The starting design is an antibody Fv set against a mostly helical face of its target, the putative mRNA interferase YoeB from Bacteroidota.

Target sequence: MYNIDFTSYALEDLAKLKKSEPKAFKKVTKLIEELRTHPEMGTGHPKPLGSNRVGEWSRKITDKHRLIYTIDNEQIIVLVISAYGHYDDK

Starting design: VH: EVQLVQSGAEVKKPGSSVKVSCKASGYTFTNHFISWVRQAPGQGLEWMGEINPDSGNTYYAQKFQGRVTITADESTSTAYMELSSLRSEDTAVYYCARDFDEIPLGFAYWGQGTLVTVSS VL: NFMLTQPHSVSESPGKTVTISCTRSSGSTINIFLQWYQQRPGSAPTTVIYRASIRSSGVPDRFSGSIDSSSNSASLTISGLKTEDEADYYCQSYDFSSLSHVFGGGTKLTVL

Predicted complex (target, then binder):
């Protein structure tokens, strides 16, 4: 099983979802639970990102929000980078 | 000044229900989660559940799922916790607690506590 | 669900320094969204540290908090101990997988 780590940025994003968007919050917690066992497959259309985000992965939380994370298969760690907003909007 | 003022102590029989109130003041009631935390005599703190008064959305600890109901009344700025099918093990002090500004992941303010005694 | 483990009790003399640990169970890493609460006998808890290291308003600067990722633990450190610091201390964090707040078992601090 993967150990799940969070950046401070990701934790603030999750807190924002919990407060303001309970449906998105429940969705992202299910996605995070999947990351423990299968970070490259499952719900939310997991896909690797390219260009200036090589090494990062994306899953859809809602139309507005994406879960962004990295996978370290040698140390068996997933790092959640962000959970609010859409990476294409930047 | 943020204040959480709870209803008075109660003595209940096994199998009955109790409803404890928590009246909030000093802030906008709908902007903050209210949690309920209990403490049995000589024991630690145990989180029971919480409500977002803005949406009415609730989260419950698995241990209390099906026995606890948390509600909020915006017009009186009051949260309620009702625990049903009481047993002697439910004898405890029950606290309400409010979250942090913008961070619903912990408790910034606490009520004074309400002793509920369950005895036959 | 993760668990938070604290020592059952600690004791130290006035003027000294004590550290209370809070260790998160394996399978998830401890993070900065961790709080410390003080509960004096017969009283409601009060929040002393939030976000692992930030003191709540009115809390003396002799209270400090930290995280050690290598041991998966947080620490509450109280320097210059006073008899008024005698209390139970609880850590708490949020579990995103169970949508629940989790308390440590609590630590009784005795100041002798």
């Amino acid at each position: 099983m993967y150990n799940i780590d969070f950046t401070s940025y990701a934790l603030e994003d999750l807190a924002k979802l919990k407060k303001s968007e309970p449906k998105a919050f429940k969705k992202v917690t299910k996605l995070i639970e999947e990351l423990r066992t299968h970070p490259e497959m499952g719900t939310g259309h997991p896909k690797p990102l390219g260009s200036n985000r090589v090494g990062e992965w994306s899953r859809k939380i809602t139309d507005k929000h994406r879960l962004i994370y990295t996978i370290d298969n040698e140390q068996i760690i997933v790092l959640v980078i962000s959970a609010y907003g859409h990476y294409d909007d930047k | 000044e943020v204040q959480l003022v709870q209803s008075g102590a109660e003595v209940k029989k096994p199998g009955s229900s109790v409803k404890v109130s928590c009246k909030a003041s000093g802030y906008t009631f709908t902007n903050h989660f209210i949690s309920w935390v209990r403490q049995a005599p000589g024991q630690g703190l145990e989180w029971m559940g919480e409500i977002n008064p803005d949406s009415g959305n609730t989260y419950y600890a698995q241990k209390f799922q099906g026995r606890v109901t948390i509600t909020a009344d915006e017009s009186t700025s009051t949260a309620y916790m009702e625990l049903s099918s009481l047993r002697s093990e439910d004898t405890a002090v029950y606290y309400c607690a409010r979250d942090f500004d913008e961070i619903p992941l912990g408790f910034a303010y606490w009520g004074q506590g309400t002793l509920v005694t369950v005895s036959s | 669900n993760f668990m938070l483990t604290q020592p059952h009790s600690v004791s130290e003399s006035p003027g000294k320094t004590v550290t209370i640990s809070c260790t998160r169970s394996s399978g998830s890493t401890i993070n900065i969204f961790l709080q410390w609460y003080q509960q004096r006998p017969g009283s409601a808890p009060t929040t002393v540290i939030y976000r692992a290291s930030i003191r709540s308003s009115g809390v003396p600067d002799r209270f400090s908090g930290s995280i050690d990722s290598s041991s998966n633990s947080a620490s509450l450190t109280i320097s210059g101990l006073k008899t008024e610091d005698e209390a139970d201390y609880y850590c708490q964090s949020y579990d995103f997988s169970s949508l629940s707040h989790v308390f440590g078992g609590g630590t009784k601090l005795t100041v002798l």

Residues are numbered sequentially along each chain. The heavy-chain loops gather around target A15, K18 and K19, while the light-chain loops cover target L11, L14 and F25 and reach a strand at target N3 and D5. All structures here are modelled, and every effect on binding is predicted from them rather than measured. Each candidate is made from the best design so far, called the parent.

## Candidate 1

Problem: Heavy-chain L105 rests against target A15. Does L105H do anything to binding at all?

Solution: Yes, it is predicted to weaken it greatly, so leucine stays. The variant cannot be placed reliably on the target. A polar histidine may be a poor partner for alanine's methyl group.

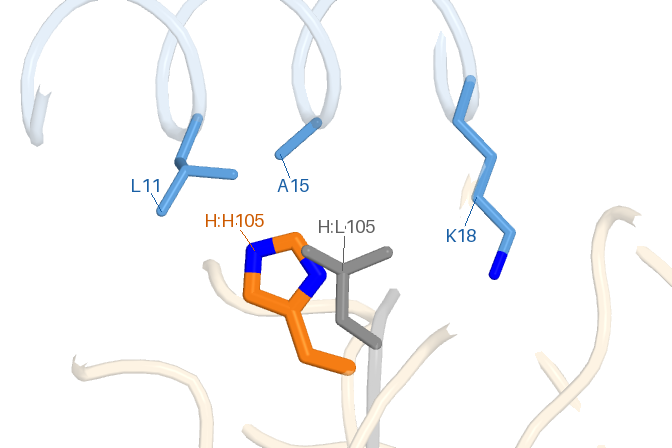
Heavy-chain L105H, with the old side chain in gray, the new one in orange, and target L11, A15 and K18 in blue. Here and below, any dashes link polar atoms that lie close in one sampled model; the discussion ignores those that don't recur across predictions.

## Candidate 2

Problem: Heavy-chain N57 lies against target P22. Could you say whether N57R is likely to hurt the interaction?

Solution: Yes, the prediction is that it hurts. Arginine only grazes the proline, and light-chain T29 loses its hydrogen bond to target N3. The long, charged side chain probably fits less neatly here.

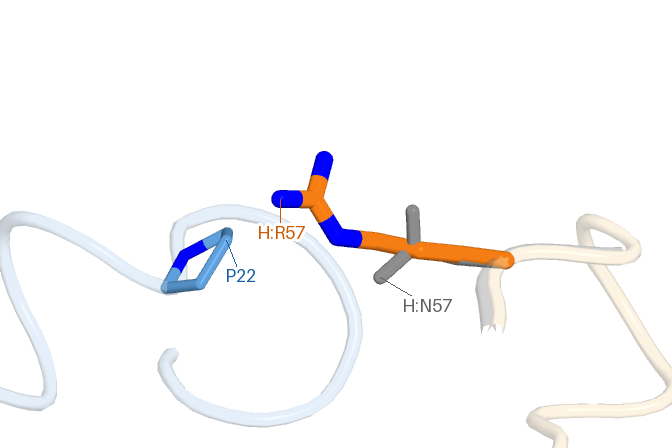
Heavy-chain N57R near target P22, with the parent overlaid on the new pose.

## Candidate 3

Problem: Light-chain S28 makes a backbone hydrogen bond to target N3. How is binding affected by S28G?

Solution: Positively, by prediction, and this becomes the parent. Glycine merely brushes target D5, and hydrogen bonds to target N3, K19 and R36 are lost. In exchange, heavy-chain D99 forms a salt bridge with target K19, heavy-chain P104 packs against that lysine, and heavy-chain S55 meets target P22. A more flexible loop may let the Fv settle differently.

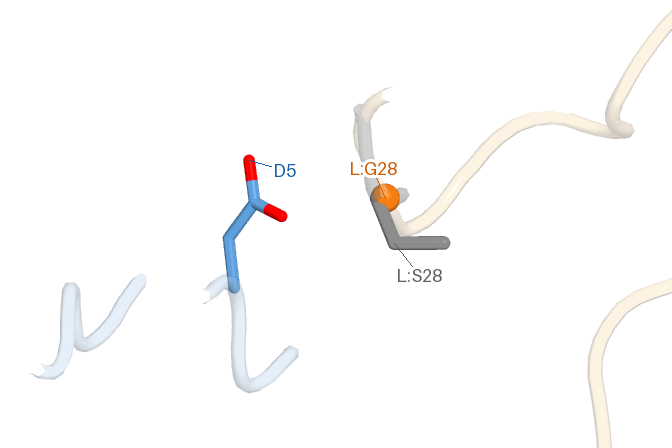
Light-chain S28G near target D5, with the parent overlaid on the new pose.

## Candidate 4

Problem: Heavy-chain S55 now touches target P22. Say we engineer in S55N: gain, loss, or no real change?

Solution: A predicted loss. Asparagine hardly reaches target K19 and P22. Some contacts form elsewhere, but others go, including the salt bridge from heavy-chain D99 to target K19. The larger residue may nudge the loop away.

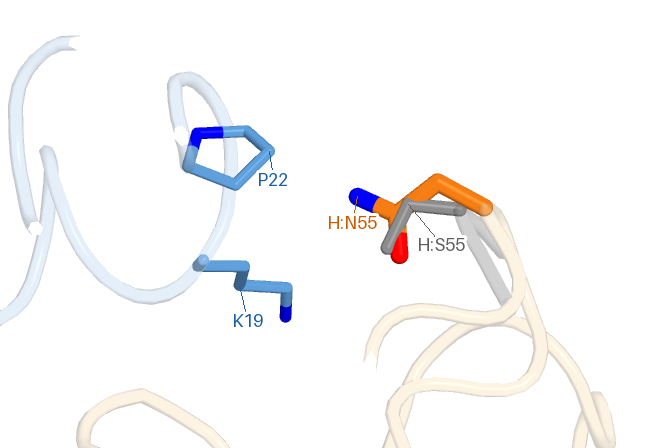
Heavy-chain S55N near target K19 and P22, with the parent overlaid on the new pose.

## Candidate 5

Problem: Heavy-chain F33 presses against target K18. Does binding rise after F33M?

Solution: No, predicted binding falls. Methionine touches the same lysine, so the contacts alone do not explain it. A flat ring may support the lysine's hydrocarbon stem better than a flexible chain does.

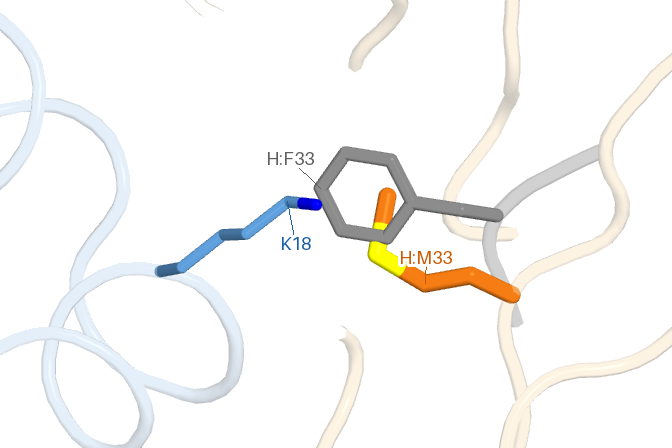
Heavy-chain F33M beside target K18.

## Candidate 6

Problem: Light-chain F96 nestles among target F6, L11, L14 and F25. How should F96M rank against the parent?

Solution: Below it in predicted binding. Methionine loses target L11 while keeping the other partners, and heavy-chain S55 leaves target P22. The broad ring probably fills this hydrophobic patch more completely.

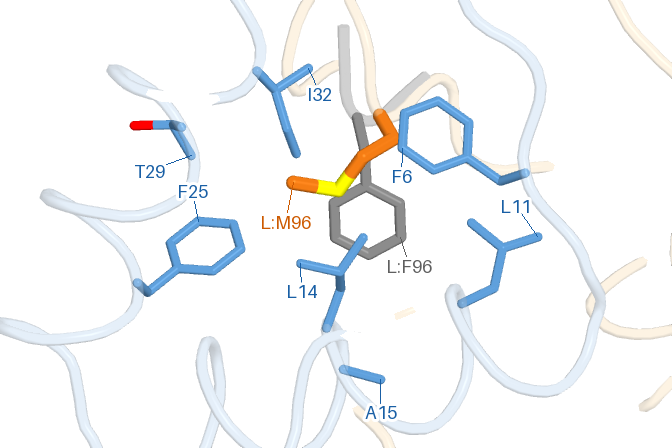
Light-chain F96M among target F6, L11, L14, F25 and their neighbours.

## Candidate 7

Problem: The backbone of heavy-chain N31 hydrogen-bonds to target K19. Does N31D do anything to binding?

Solution: Not really; it is predicted to be neutral, and the parent stands. Aspartate keeps the bond, presumably because a backbone contact depends little on the side chain.

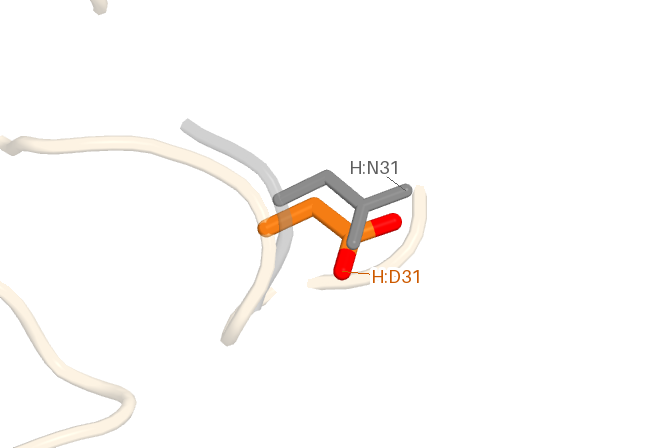
Heavy-chain N31D, with no target residue close enough to draw.

## Candidate 8

Problem: Heavy-chain D99 forms a salt bridge with target K19. Would you expect D99E to hurt the interaction?

Solution: Yes, modelled binding weakens. The bridge survives, but heavy-chain P104 loses its backbone hydrogen bond to target K18, and heavy-chain S55 leaves target P22. Accommodating glutamate's extra length may displace the loop.

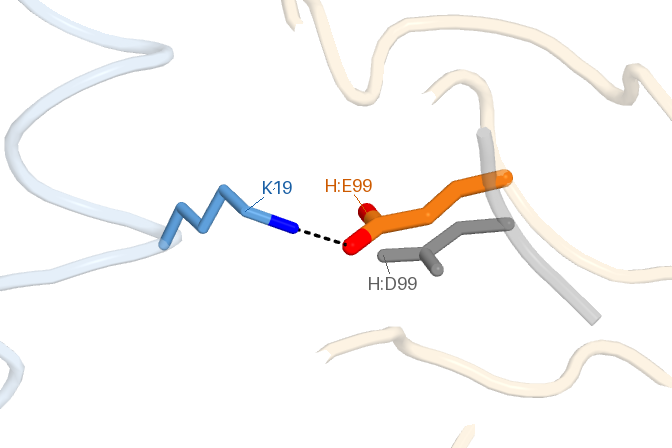
Heavy-chain D99E beside target K19.

## Candidate 9

Problem: Heavy-chain P104 lies against target K18 and K19, with a backbone hydrogen bond to the former. How is binding affected by P104L?

Solution: It isn't, really, in the prediction, so proline stays. Leucine makes no stable contact, and some interactions elsewhere lapse. However, heavy-chain I103 now meets target A15 and K16, and heavy-chain F33 reaches target K19, which may offset the losses.

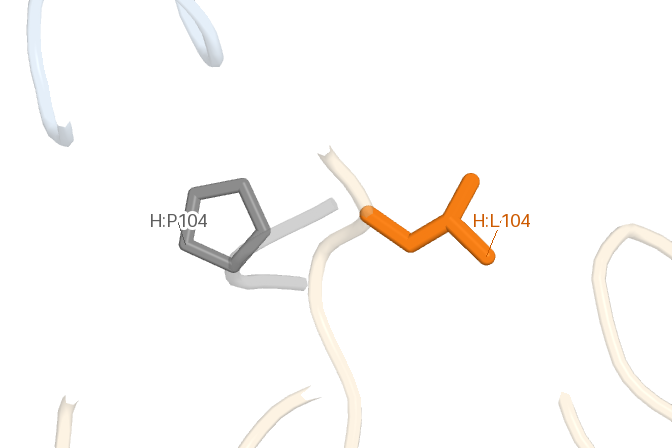
Heavy-chain P104L, with the parent overlaid on the new pose and no target residue close enough to draw.

## Candidate 10

Problem: Light-chain F33 contacts target L11 and E12. Say we introduce F33R: gain, loss, or no real change?

Solution: A loss in computed binding. Arginine keeps target L11 and forms a salt bridge with target E12. Among other shifts, though, the bridge to target K19 disappears and light-chain R24 approaches target R36, another positive charge. These costs may outweigh the new pairing.

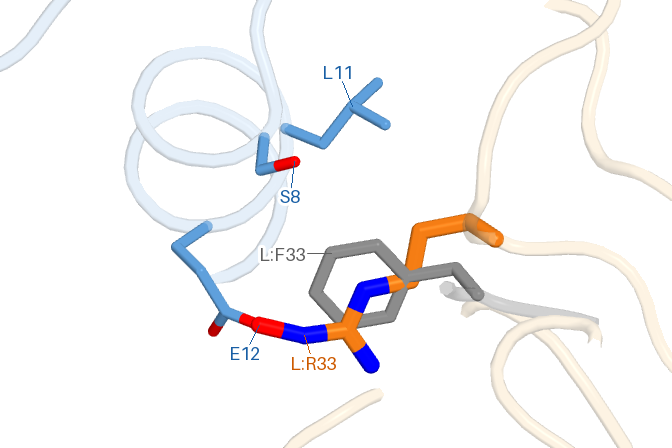
Light-chain F33R beside target S8, L11 and E12.

## Candidate 11

Problem: Heavy-chain D99 still pairs with target K19 in the parent. Does binding rise after D99T?

Solution: No, it is predicted to stay flat, and the edit is dropped. Threonine touches target Y9 in a different pose. Because the pose changes, this says little about the value of the salt bridge itself.

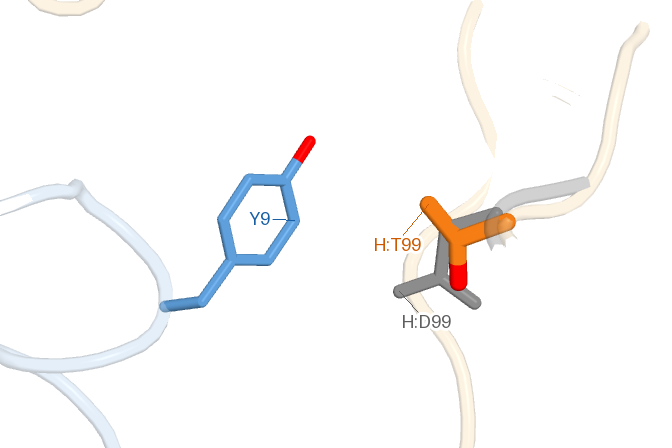
Heavy-chain D99T near target Y9, with the parent overlaid on the new pose.

## Candidate 12

Problem: Light-chain I32 only skims target E12. How should I32E rank against the parent?

Solution: Above it in predicted binding, making this the new parent. Glutamate rests against target S8 and hydrogen-bonds to it, while the backbone of light-chain G27 bonds to target N3 and I4. Other contacts shift, and the salt bridge to target K19 is lost. A carboxylate suits serine's hydroxyl and may help seat the loop along the strand.

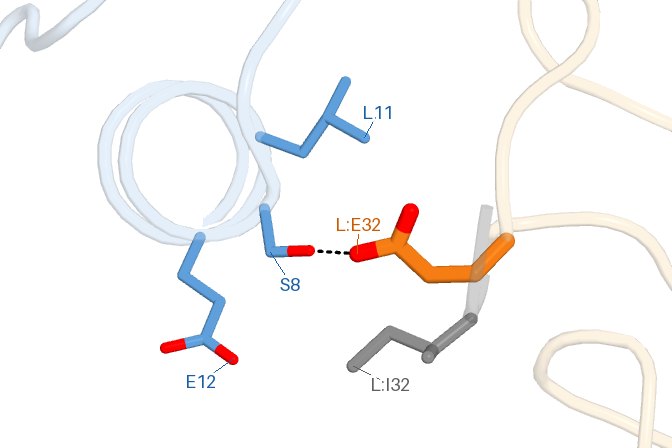
Light-chain I32E beside target S8, L11 and E12.

## Candidate 13

Problem: Light-chain N31 leans on target L11. Does N31Y do anything to binding at all?

Solution: Not really; the computed effect is neutral, so asparagine stays. Tyrosine keeps that contact and adds target F6. The extra packing may only repay the cost of fitting a bulky ring.

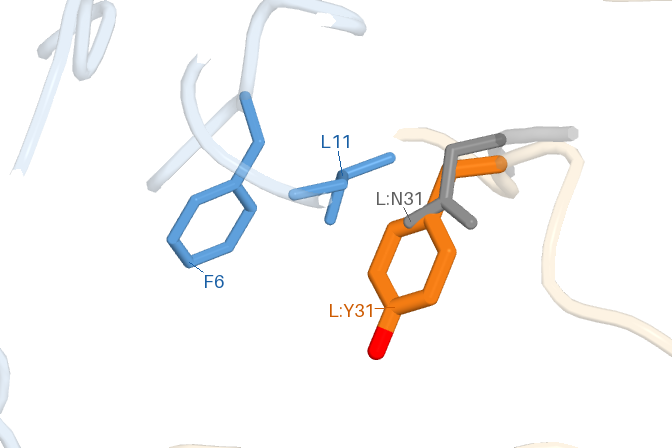
Light-chain N31Y beside target F6 and L11.

## Candidate 14

Problem: Light-chain G28 lightly brushes target N3, I4 and D5. Could you say whether the reversion G28S is likely to hurt?

Solution: No, the predicted interaction stays about the same, and glycine is kept. Serine regains its backbone bond to target N3, while light-chain T29 trades a backbone bond to target D5 for packing. Glycine's earlier advantage seems to depend on context, perhaps fading once light-chain E32 steadies the loop.

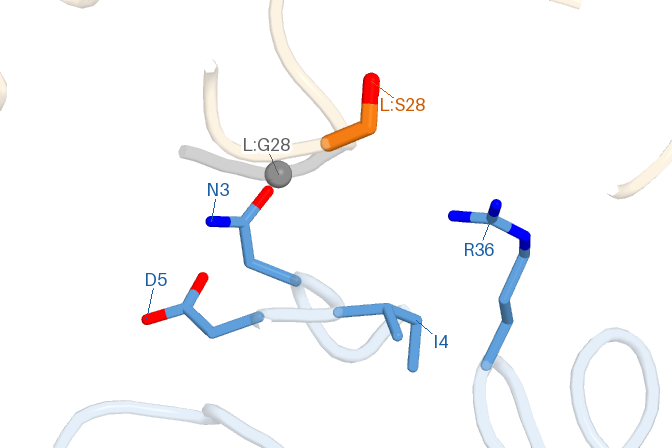
Light-chain G28S near target N3, I4, D5 and R36.

## Candidate 15

Problem: Light-chain L99 sits against target F25 and T29. How is binding affected by L99I?

Solution: Positively, according to the prediction, and the edit joins the parent. Isoleucine has the same partners, so the contacts give no explanation. Branching nearer the backbone may offer a closer fit.

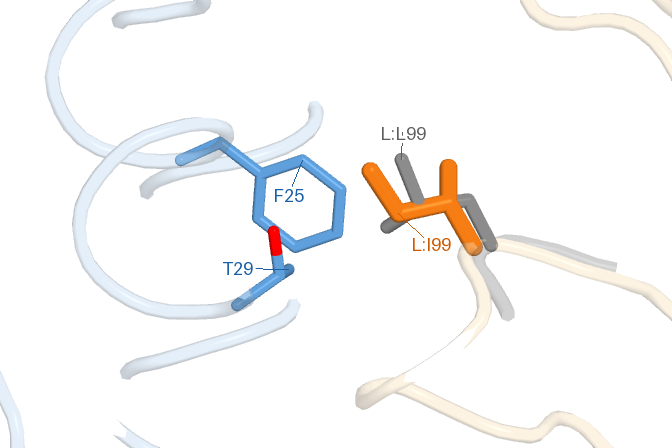
Light-chain L99I beside target F25 and T29.

## Candidate 16

Problem: Light-chain S97 hydrogen-bonds to target R36. Say we make S97G: gain, loss, or no real change?

Solution: No real change is predicted, and serine stays. Glycine loses the bond and scarcely meets target T29 and E33, while light-chain D95 nears the like-charged target E33. The hydrogen bond apparently contributes little.

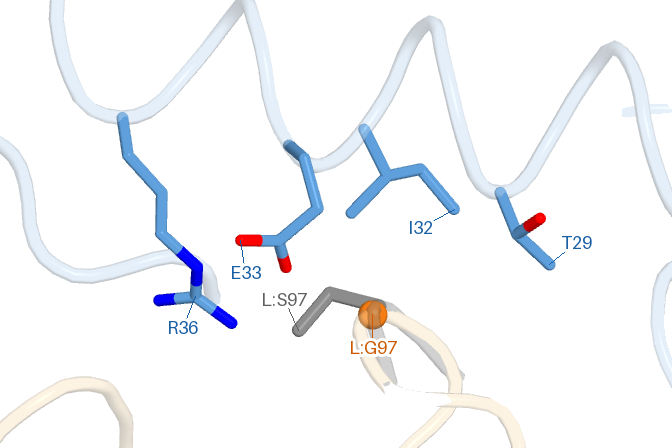
Light-chain S97G near target T29, I32, E33 and R36.

## Candidate 17

Problem: Light-chain Y94 packs against target K18 and F25. Does binding rise after Y94L?

Solution: No, predicted binding falls sharply. Leucine loses target F25 and hardly reaches target K18, and heavy-chain P104 comes away from target K19. Spanning the lysine and phenylalanine probably takes the reach and flat face of tyrosine.

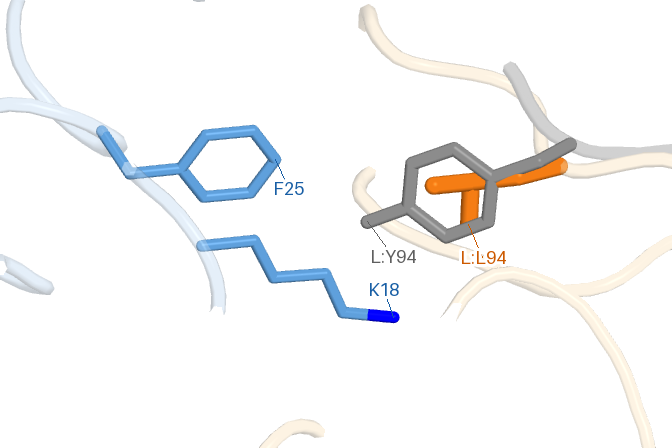
Light-chain Y94L beside target K18 and F25.

## Candidate 18

Problem: Heavy-chain N31 still holds target K19 through a backbone hydrogen bond. Where should N31Y rank against the parent?

Solution: Level with it in predicted binding, so the parent stands. The bond persists, as it does with aspartate, again suggesting that the backbone does the work here.

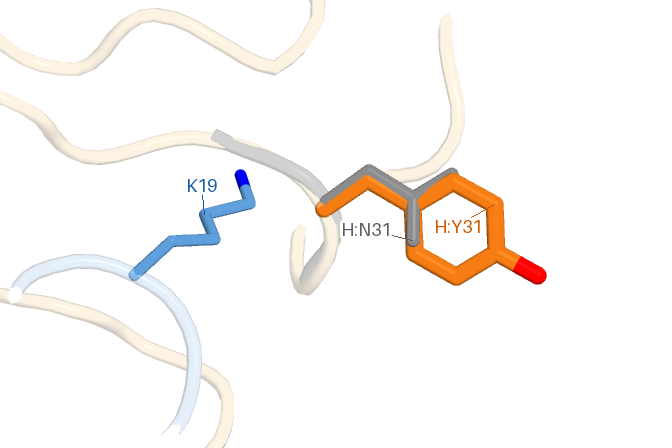
Heavy-chain N31Y beside target K19.

## The resulting design

The best design carries light-chain S28G + I32E + L99I, with the heavy chain unchanged. It is predicted to bind far better than the start, and its interface is modelled with confidence.

Final design: VH: EVQLVQSGAEVKKPGSSVKVSCKASGYTFTNHFISWVRQAPGQGLEWMGEINPDSGNTYYAQKFQGRVTITADESTSTAYMELSSLRSEDTAVYYCARDFDEIPLGFAYWGQGTLVTVSS VL: NFMLTQPHSVSESPGKTVTISCTRSSGGTINEFLQWYQQRPGSAPTTVIYRASIRSSGVPDRFSGSIDSSSNSASLTISGLKTEDEADYYCQSYDFSSISHVFGGGTKLTVL

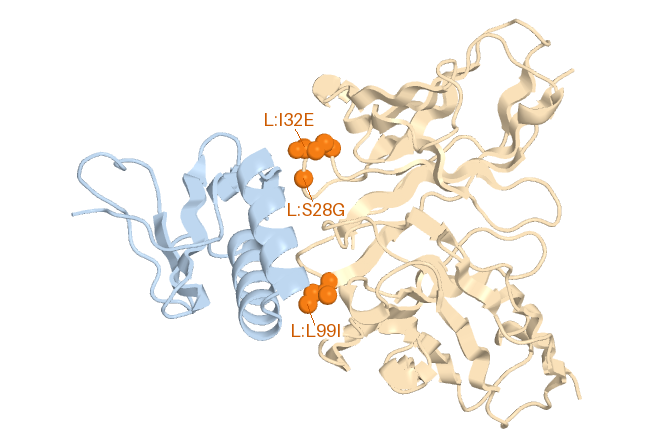
The whole final complex, with the target in pale blue, the binder in pale orange and the side chains that differ from the start as orange spheres.

Against this target, the predictions favor an aromatic core: light-chain F96 on target L11, L14 and F25, light-chain Y94 across target K18 and F25, and heavy-chain F33 along target K18. Around it they favor aliphatic side chains, with heavy-chain L105 on target A15 and light-chain I99 on target F25 and T29.

Among polar contacts, they favor glutamate at light-chain position 32 facing target S8, with the nearby loop backbone bonded to the target's strand. Salt bridges from heavy-chain E50 to target K18 and light-chain R51 to target E12 appear in both the first and final designs, though no candidate tests them. Position 31 in either chain tolerates the substitutions tried.

The predictions argue most strongly against histidine at heavy-chain 105 and leucine at light-chain 94. They also disfavor replacing interface phenylalanines with flexible chains, even for a new salt bridge, and lengthening the compact side chains at heavy-chain 55, 57 and 99.